Varying an antibody Fv against chicken vasotocin-neurophysin VT

The target was vasotocin-neurophysin VT from Gallus gallus: ALGDTALRQCLPCGPGNRGRCFGPGICCGAELGCYLGTAETRRCAEEDYMPSPCQAGGQPCGSDGRCAANGVCCSADTCAMDAVCLEEGSEQAEEAAEKNLTVLDGAAGDLLLRLMHLANRQQQGKQPGL

The starting Fv was: VH: EVQLVESGGGLVKPGGSLRLSCAASGFTFSESTMHWVRQTPEKRLEWVATISFFDGSTYFPDSVKGRFTISRDNAKNSLYLQMNSLRAEDTAVYYCARLGGPPIPGNPEPMGVWGQGTTVTVSS VL: DIVMTQTPLSLSVTPGQPASISCKSSQRLVNRFGKNRLNWYLQKPGQSPQLLIYYASNRASGVPDRFSGSGSGTDFTLKISRVEAEDVGVYYCMQLTEYPFTFGGGTKVEIK

In silico complex, binder last:
């Protein structure tokens, strides 16, 4: 039938291989949120060498993206907050997207890998140290 | 410092075999897709082989497919190219390489690194 | 196979003057992520190739900003805004969009 061609899933990434590569620097999972430009995205550059196309994410959103996490729409280049991607009963899109986005540079990324405090960032009124 | 050092080149007759080695240092070899590229005496560059770090898949152009095999040993940080049924047109300088692309977070070294090359000459 | 055509074959430039190198592909180089997988390399005399540009327009780490890449689809250009003596060598474009990966024939840049 038309439209029944299944693309392979994009490469797994992130903790426990529970994420999928949305782009060469983007790794997202429904339970993980999104990592942008962090060590967790390292594997995703390998999609440049894979011979067949892949697809990550679910519902289409934005101009050429797919929902990657609660409140977050990702294309291959960027992720943005998007109310289309909110799960029912979720917080406002801004709060959901902030919770699910992680952007790290190189050296600062190593420091923020100790953000095993991400669960602590969900507590109201707390600011993680770094 | 990131380094790739090739070895194993030499003179060989047509139909012969050689095994090239590449020793890697200064980066996370086990997380890198590695390539062989050769440069002919006419200075043309030709891609020869790729081995994916993720699942070990290998890729070759038709000119060497079936004759060349690429392998790696992550414990030794080493890449290999087995060349069989060599022909005169296989004469070249052989480089092992990371071909390069976006920076990998947590690994700030330059991504596009080539070794110094090892010369393979196939002649009667 | 994607054929990569570089022009000119050689270029003789007065120091401090600009240089421009063309690379044309027989097929579009846009991959599934919307990226033009086109790299530029410089091979200086007696040295191995070194990466200058990835994704058609992004400078590799440590590459001076006088180097810039542009283009998309099938037409790509490397520009050097002010050629210096250390820029001499052979420049190659390479497509990494589909196997087999292929190179342009090279452009030799010399100082006159």
């Amino acid at each position: 039938a038309l439209g029944d061609t299944a693309l392979r899933q994009c490469l797994p990434c992130g903790p426990g291989n529970r994420g999928r590569c949305f782009g060469p620097g983007i790794c997202c999972g429904a339970e993980l949120g999104c990592y942008l430009g962090t060590a967790e995205t390292r594997r995703c550059a390998e999609e440049d060498y894979m011979p067949s196309p892949c697809q990550a994410g679910g519902q289409p959103c934005g101009s050429d993206g797919r929902c990657a996490a609660n409140g977050v729409c990702c294309s291959a280049d960027t992720c943005a907050m998007d109310a289309v991607c909110l799960e029912e009963g979720s917080e406002q899109a801004e709060e959901a997207a902030e919770k699910n986005l992680t952007v790290l540079d190189g050296a600062a990324g190593d420091l923020l890998l100790r953000l095993m405090h991400l669960a602590n960032r969900q507590q109201q009124g707390k600011q993680p140290g770094l | 410092e990131v380094q790739l050092v090739e070895s194993g080149g030499g003179l060989v007759k047509p139909g012969g075999s050689l095994r090239l080695s590449c020793a890697a240092s200064g980066f996370t070899f086990s997380e890198s897709t590695m390539h062989w590229v050769r440069q002919t005496p006419e200075k043309r560059l030709e891609w020869v082989a790729t081995i994916s770090f993720f699942d070990g898949s290998t890729y070759f152009p038709d000119s060497v497919k079936g004759r060349f095999t690429i392998s790696r040993d992550n414990a030794k940080n080493s890449l290999y190219l087995q060349m069989n049924s060599l022909r005169a047109e296989d004469t070249a300088v052989y480089y092992c390489a990371r071909l390069g692309g976006p920076p990998i977070p947590g690994n700030p070294e330059p991504m596009g690194v080539w070794g110094q090359g090892t010369t393979v000459t196939v002649s009667s | 196979d994607i054929v990569m055509t570089q022009t000119p074959l050689s270029l003789s430039v007065t120091p401090g003057q600009p240089a421009s190198i063309s690379c044309k592909s027989s097929q579009r180089l846009v991959n599934r992520f919307g990226k033009n997988r086109l790299n530029w390399y410089l091979q200086k005399p007696g040295q191995s190739p070194q990466l200058l540009i990835y994704y058609a327009s992004n400078r590799a780490s440590g590459v001076p900003d006088r180097f810039s890449g542009s283009g998309s689809g099938t037409d790509f250009t490397l520009k050097i805004s002010r050629v210096e003596a250390e820029d001499v060598g052979v420049y190659y474009c390479m497509q990494l969009t589909e196997y087999p990966f292929t190179f342009g024939g090279g452009t030799k840049v010399e100082i006159k």

The site centred on the target's helical stretch from Arg42 to Tyr49, flanked by loops carrying Pro24, Pro53 and Asp77. The heavy chain faced Arg42, Arg43 and Glu46, the light chain faced Glu47, Asp48 and Asp77, and both surrounded Tyr49. Numbering is sequential along each chain, and residues without a heavy-chain or light-chain label belong to the target.

All structures and binding outcomes were computed predictions, not measurements. Each trial was compared with the baseline, the best design up to that point.

Trial 1 combined heavy-chain Phe53Thr + light-chain Phe33Asn. The first ring had rested against Arg43 and Glu46, the second against Ala76. The variant ranked far lower and could not be placed reliably on the target. Losing aromatic surface on both chains was a plausible cause, though neither mutation was isolated.

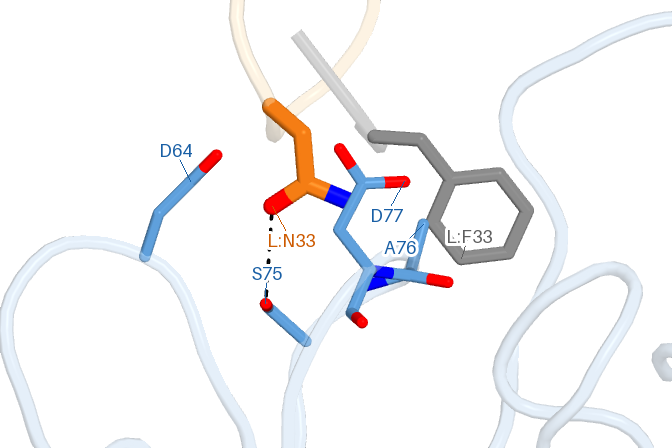
Light-chain Phe33Asn near target Ala76 and Asp77, with the old binder overlaid on the new pose, the old side chain gray, the new one orange and target residues blue. Dashes in these pictures mark polar contacts in a single prediction; the text goes by what most predictions agree on, which may be fewer bonds.

Trial 2 made light-chain Lys35Arg, replacing a lysine that formed a salt bridge with Asp77. Predicted binding was far weaker, with no dependable model of the complex. Since the charge was preserved, arginine's broader end group may have fitted poorly. Even a conservative substitution can be costly.

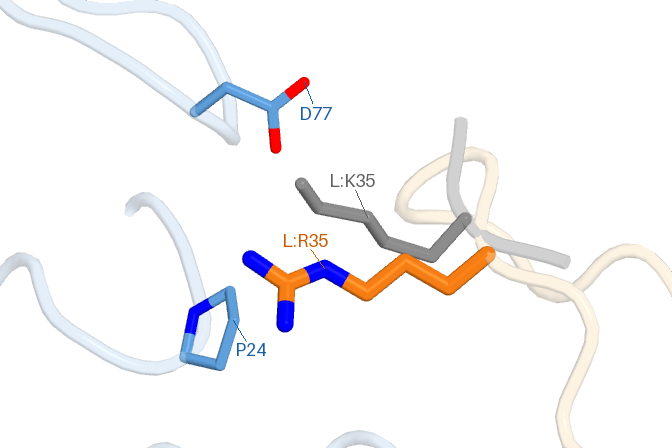
Light-chain Lys35Arg beside target Pro24 and Asp77.

Trial 3 paired heavy-chain Gly106Thr + light-chain Arg32Phe. The glycine had no consistent contact, while the arginine bonded to the side chain and backbone of Glu47, touched Pro53 and lay near the like-charged Arg8. The pair ranked lower, and its placement was uncertain. Lost polar bonds or a less flexible CDR-H3 could have been responsible.

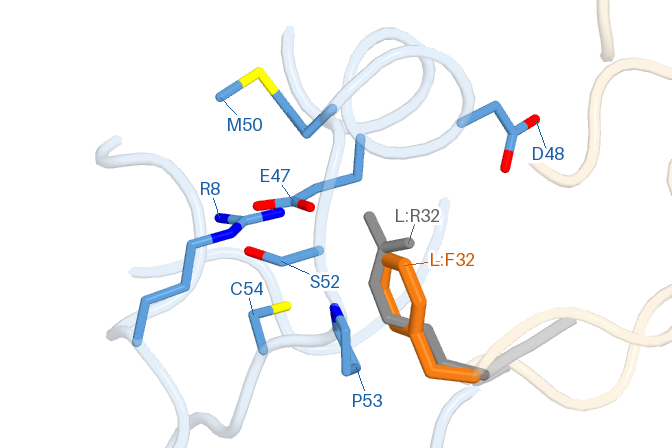
Light-chain Arg32Phe among target Arg8, Glu47 and Pro53.

Trial 4 introduced heavy-chain Pro105Gln + light-chain Tyr55Arg. The proline had touched Gly37, and the tyrosine had lain against Pro24 and Asp48, hydrogen-bonding to the latter. This design was predicted to bind far more weakly and gave no trustworthy pose. Proline restrains a loop and tyrosine offers a flat face, properties that the flexible replacements probably could not supply.

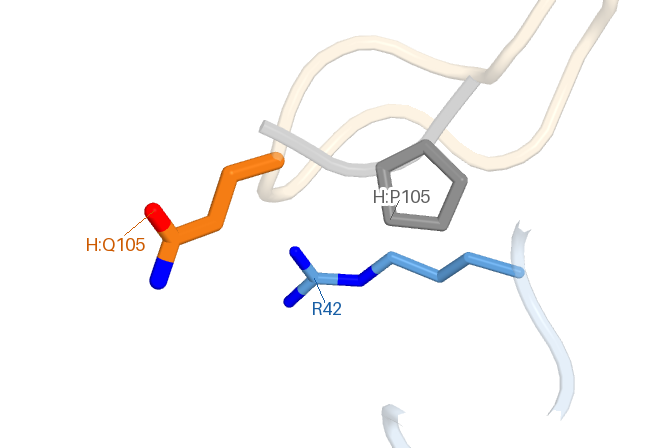
Heavy-chain Pro105Gln near target Arg42, with the old binder overlaid on the new pose.

Trial 5 applied heavy-chain Phe54Ile + light-chain Arg32His to the still unchanged start. The phenylalanine had contacted Leu11 and Pro12, and the arginine had paired with Glu47 close to Arg8. The variant ranked far higher and became the baseline. The isoleucine now met Arg43 and Glu46, the histidine lay against Pro53 and Cys54, and light-chain Phe33 reached Phe22. A closer fit to the helix and relief of repulsion from Arg8 may both have helped, but their shares could not be separated.

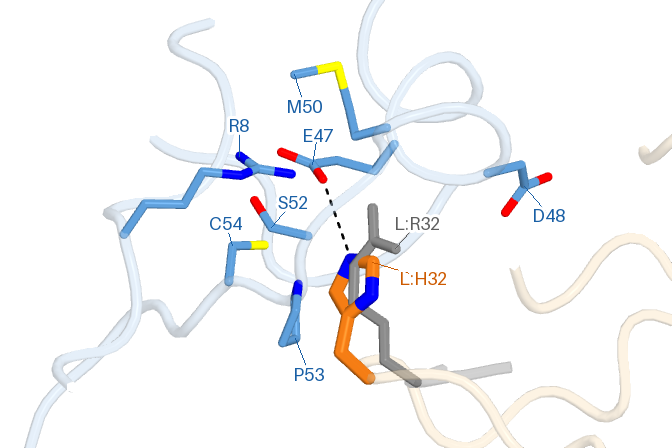
Light-chain Arg32His with target Arg8, Glu47, Pro53 and Cys54.

Trial 6 tested heavy-chain Asn107Asp at a CDR-H3 position with no regular target partner. Predicted binding was about the same, so the baseline stood. The aspartate did form a salt bridge with Arg42, but the cost of drawing charged groups out of water may have cancelled the attraction.

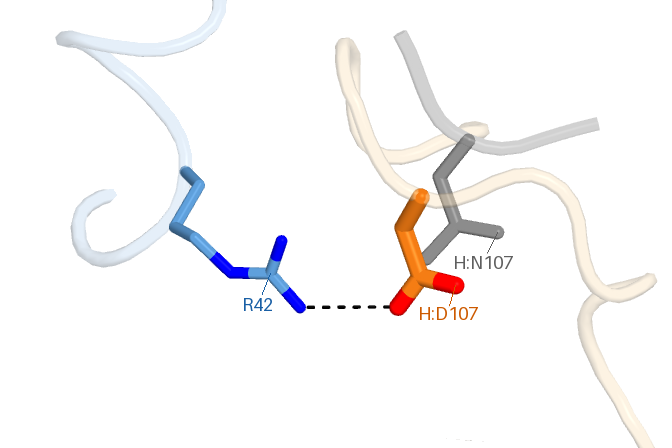
Heavy-chain Asn107Asp beside target Arg42.

In trial 7, heavy-chain Ser52Leu replaced a CDR-H2 serine that hydrogen-bonded to Glu46. The design ranked slightly higher and was carried forward. Leucine leaned against Tyr49, suggesting that nonpolar contact with this ring was worth a little more than the serine's bond.

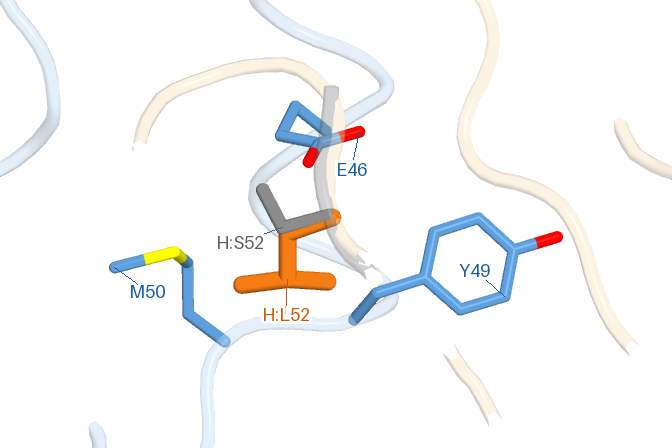
Heavy-chain Ser52Leu with target Glu46, Tyr49 and Met50.

Trial 8 made heavy-chain Ser57Lys further along that loop, where the serine had no lasting contact. The ranking hardly moved, and the mutation was not kept. Lysine found no partner either, so its charge probably stayed in solvent.

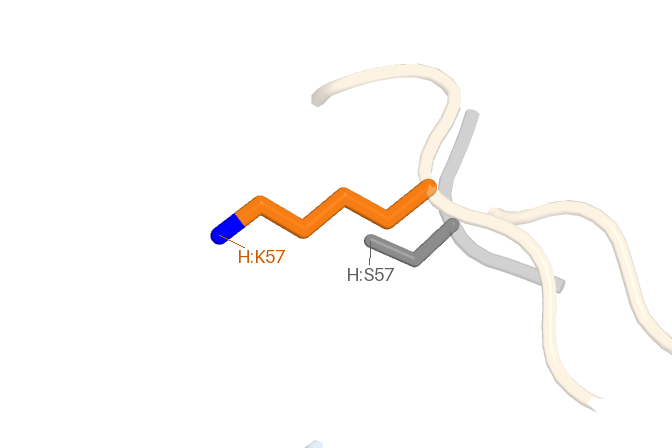
Heavy-chain Ser57Lys, with no target residue near enough to be drawn.

Trial 9 joined heavy-chain Pro102Val + light-chain Lys35Leu. The proline had grazed Pro24 and Asp48, while the lysine touched Pro24 and paired with Asp77. Predicted binding stayed level, and the baseline remained. Valine contacted Pro24, Ala45 and Leu112, and leucine retained only the Pro24 contact. Either the Asp77 bridge was dispensable or the valine made up for its loss.

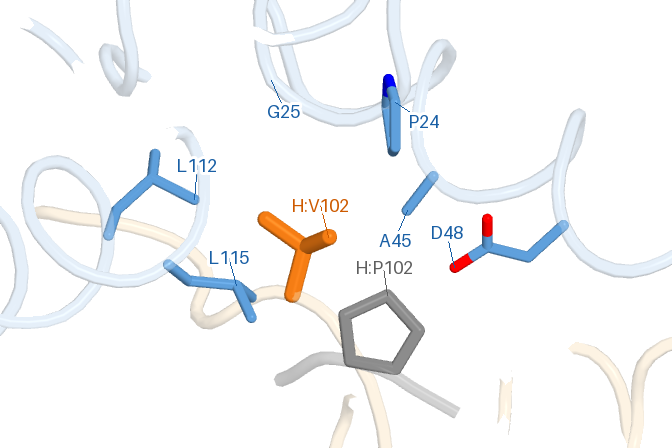
Heavy-chain Pro102Val among target Pro24, Ala45, Asp48 and Leu112.

Trial 10 combined heavy-chain Glu31Gln + heavy-chain Gly100Phe. The glutamate had formed a salt bridge with Arg42, and the glycine had just brushed Tyr49. The variant ranked lower and was dropped. Glutamine held Arg42 by a hydrogen bond, and the phenylalanine residue made a backbone hydrogen bond with Tyr49. The lost charge pairing, or the strain of fitting a ring in place of glycine, may have outweighed those bonds.

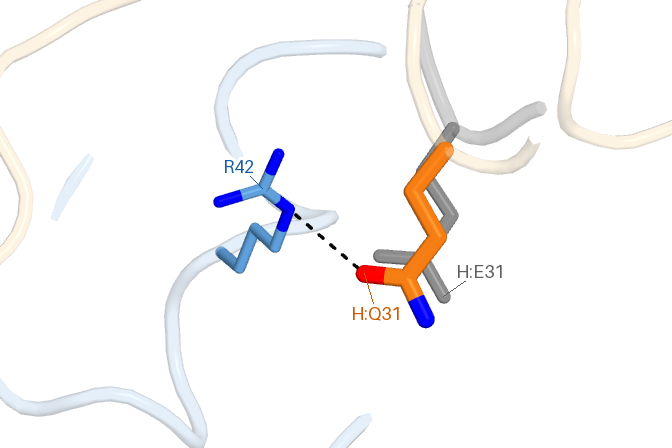
Heavy-chain Glu31Gln next to target Arg42.

Trial 11 brought together heavy-chain Asn107Asp + light-chain Asn58Arg. The first asparagine had only skimmed Arg42, and the second had no stable contact. Predicted binding was slightly stronger, and both mutations entered the baseline. The aspartate bridged to Arg42, which also gained a backbone hydrogen bond with heavy-chain Pro105. The arginine found no steady partner, although its charge may have suited the acidic patch facing the light chain. Since the aspartate alone had been neutral on an earlier baseline, the source of this small gain was unclear.

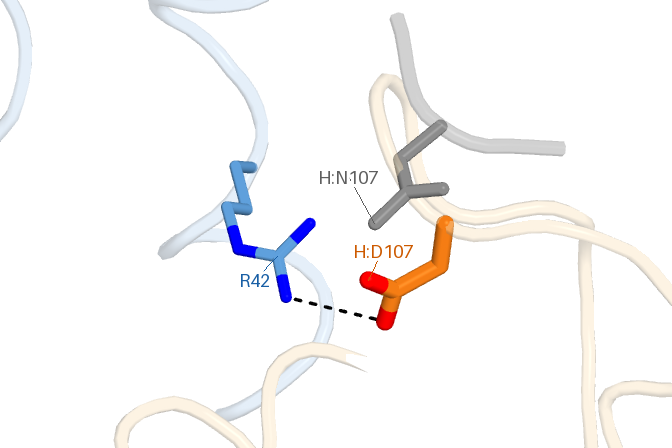
Heavy-chain Asn107Asp shown with target Arg42.

Trial 12 used heavy-chain Glu31Asp to shorten a side chain that lay along Arg42 and paired with its charge. The design ranked about equally and was not adopted. Aspartate preserved the salt bridge, while the one from heavy-chain Asp107 disappeared. Either acid seemed adequate at this CDR-H1 position.

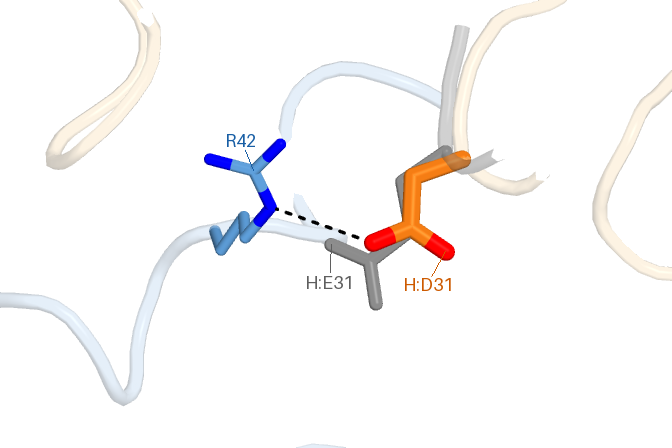
Heavy-chain Glu31Asp beside target Arg42.

Trial 13 made light-chain Arg37Asn, where the arginine had pressed against Asp48 in a salt bridge. The variant was predicted to bind more weakly and was set aside. Asparagine scarcely reached Asp48, so it was probably too short to replace that interaction.

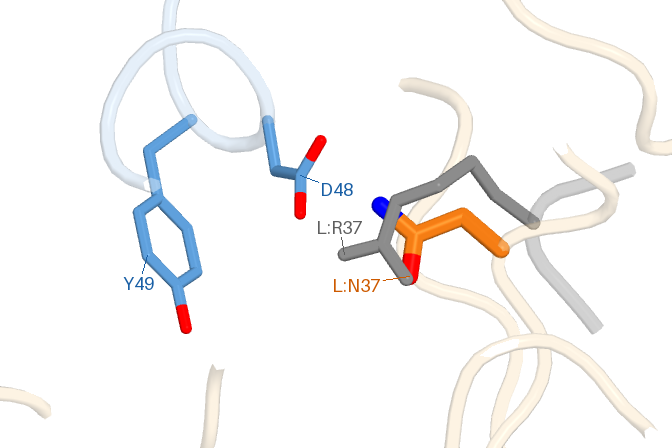
Light-chain Arg37Asn near target Asp48 and Tyr49.

Trial 14 tested heavy-chain Ile104Leu + light-chain Arg37Tyr, replacing an isoleucine that touched Arg42 and Ala45 and the same arginine at Asp48. Predicted binding was essentially unchanged, leaving the baseline in place. Leucine still met Arg42, and tyrosine both lay against Asp48 and hydrogen-bonded to it. Read alongside trial 13, this suggested that reaching Asp48 mattered more than carrying a positive charge, though the leucine's effect was not isolated.

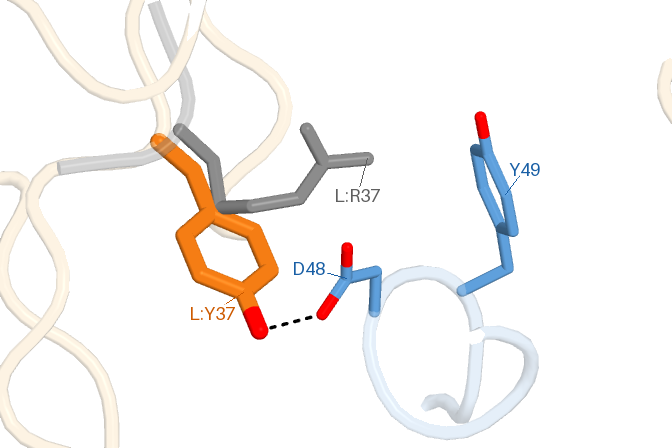
Light-chain Arg37Tyr near target Asp48 and Tyr49.

In trial 15, heavy-chain Asp107Gln replaced the CDR-H3 acid paired with Arg42. The design ranked much as before and was not retained. Glutamine made no persistent contact, which supported the inference from trial 6 that this salt bridge contributed little by itself.

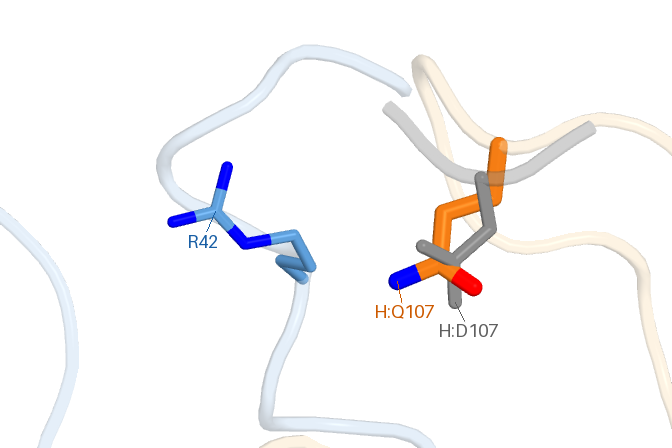
Heavy-chain Asp107Gln with target Arg42.

Trial 16 restored starting residues through heavy-chain Leu52Ser + heavy-chain Asp107Asn. The leucine had contacted Tyr49, and the aspartate Arg42. Predicted binding was weaker, so the baseline held. Serine had no regular partner, asparagine only grazed Arg42, and heavy-chain Ile54 lost contact with Arg43 and Glu46. Because single mutations at heavy-chain position 107 had been neutral, losing the leucine seemed the likelier cause, although a joint effect remained possible.

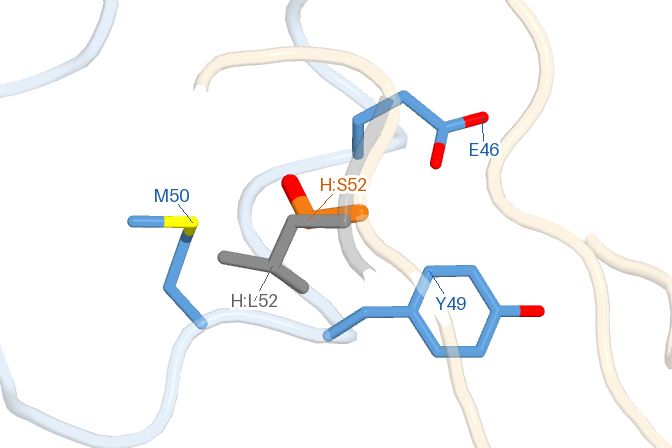
Heavy-chain Leu52Ser with target Glu46, Tyr49 and Met50.

Trial 17 paired heavy-chain Phe53His + light-chain Phe33Val. The heavy-chain ring had touched Glu46, while the light-chain ring by now nestled among Cys10, Phe22, Gly23, Pro24, Glu47, Cys54 and Ala76. The pair ranked lower and was discarded. Histidine maintained the Glu46 contact, but valine reached only Ala76, making an underfilled pocket a plausible explanation.

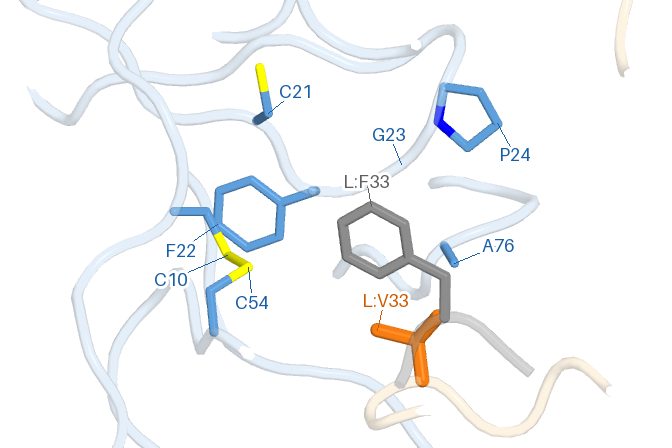
Light-chain Phe33Val among target Cys10, Phe22, Pro24, Cys54 and Ala76.

Trial 18 changed neighbours with light-chain His32Tyr + light-chain Phe33Thr. The histidine had rested on Pro53 and Cys54, next to the phenylalanine in its pocket. This variant was predicted to bind more weakly and was not kept. Tyrosine preserved the histidine's contacts and added Glu47, whereas threonine touched only Ala76. Again, the smaller side chain probably left too much of the pocket empty.

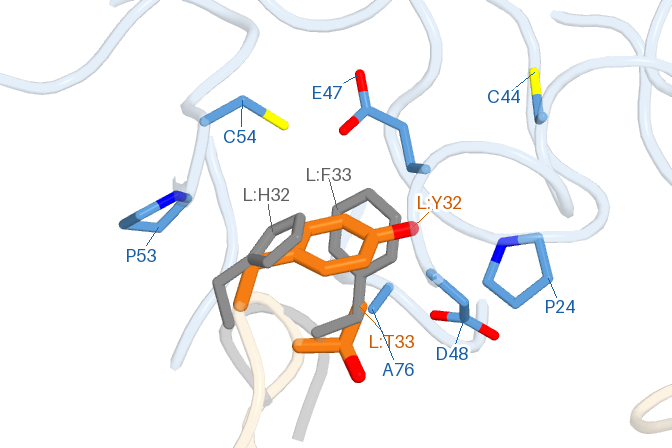
Light-chain His32Tyr + light-chain Phe33Thr with target Pro24, Glu47, Pro53, Cys54 and Ala76.

Trial 19 combined heavy-chain Thr28Trp + light-chain Phe33Tyr. The threonine had made glancing contact with Arg42, and the phenylalanine occupied the same pocket. The design ranked below the baseline and was not adopted. Tryptophan lay against Arg42, and tyrosine kept much of the pocket but missed Cys10 and Cys54. Arg42 also lost its salt bridges to heavy-chain Glu31 and heavy-chain Asp107. The added hydroxyl may have suited the pocket poorly, or the tryptophan may have disturbed Arg42.

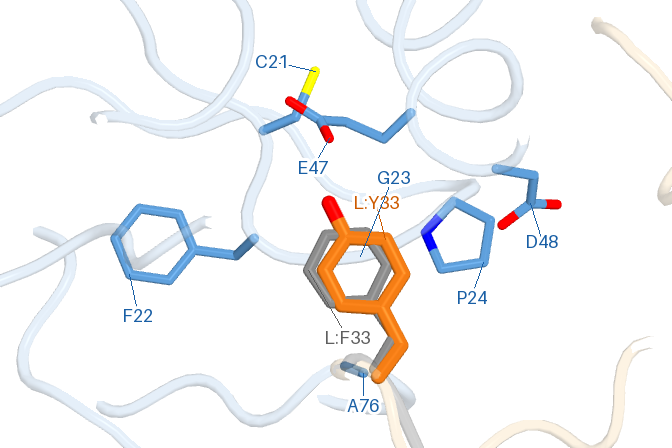
Light-chain Phe33Tyr among target Phe22, Gly23, Pro24, Glu47 and Ala76.

The best design overall was the baseline set in trial 11, which ranked far higher than the start and had a confidently predicted interface. It carried heavy-chain Ser52Leu + Phe54Ile + Asn107Asp and light-chain Arg32His + Asn58Arg.

Its sequence was: VH: EVQLVESGGGLVKPGGSLRLSCAASGFTFSESTMHWVRQTPEKRLEWVATILFIDGSTYFPDSVKGRFTISRDNAKNSLYLQMNSLRAEDTAVYYCARLGGPPIPGDPEPMGVWGQGTTVTVSS VL: DIVMTQTPLSLSVTPGQPASISCKSSQRLVNHFGKNRLNWYLQKPGQSPQLLIYYASRRASGVPDRFSGSGSGTDFTLKISRVEAEDVGVYYCMQLTEYPFTFGGGTKVEIK

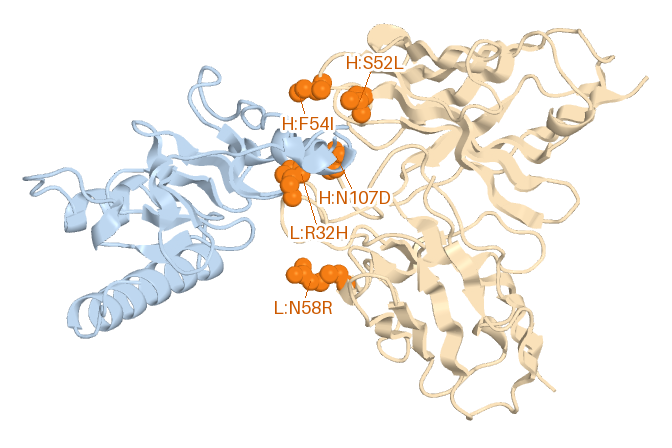
The whole final complex, with the target pale blue, the binder pale orange and side chains that differ from the start as orange spheres.

The predictions favored a binder that enclosed target Tyr49 and fitted closely along the helix. Heavy-chain Thr33, His35 and Leu52 surrounded that tyrosine together with light-chain Phe101, and the nonpolar leucine was slightly preferred to serine. Heavy-chain Phe53 and Ile54 covered the target around Glu46. The largest gain came when that isoleucine arrived together with histidine in place of arginine at light-chain position 32. Next door, phenylalanine appeared to suit light-chain position 33: every variant replacing it ranked lower, although each carried another mutation too.

Among polar contacts, the predictions favored a side chain at light-chain position 37 long enough to bond with target Asp48, such as arginine or tyrosine, supported by light-chain Tyr55. Either acid served at heavy-chain position 31 opposite target Arg42, while a further salt bridge to that arginine added little. The changes to avoid were arginine at light-chain position 35, a short side chain at light-chain position 37 and, probably, small or more polar residues at light-chain position 33. Paired mutations also argued for caution in replacing light-chain Tyr55, heavy-chain Pro105 or the CDR-H3 glycines that were tested.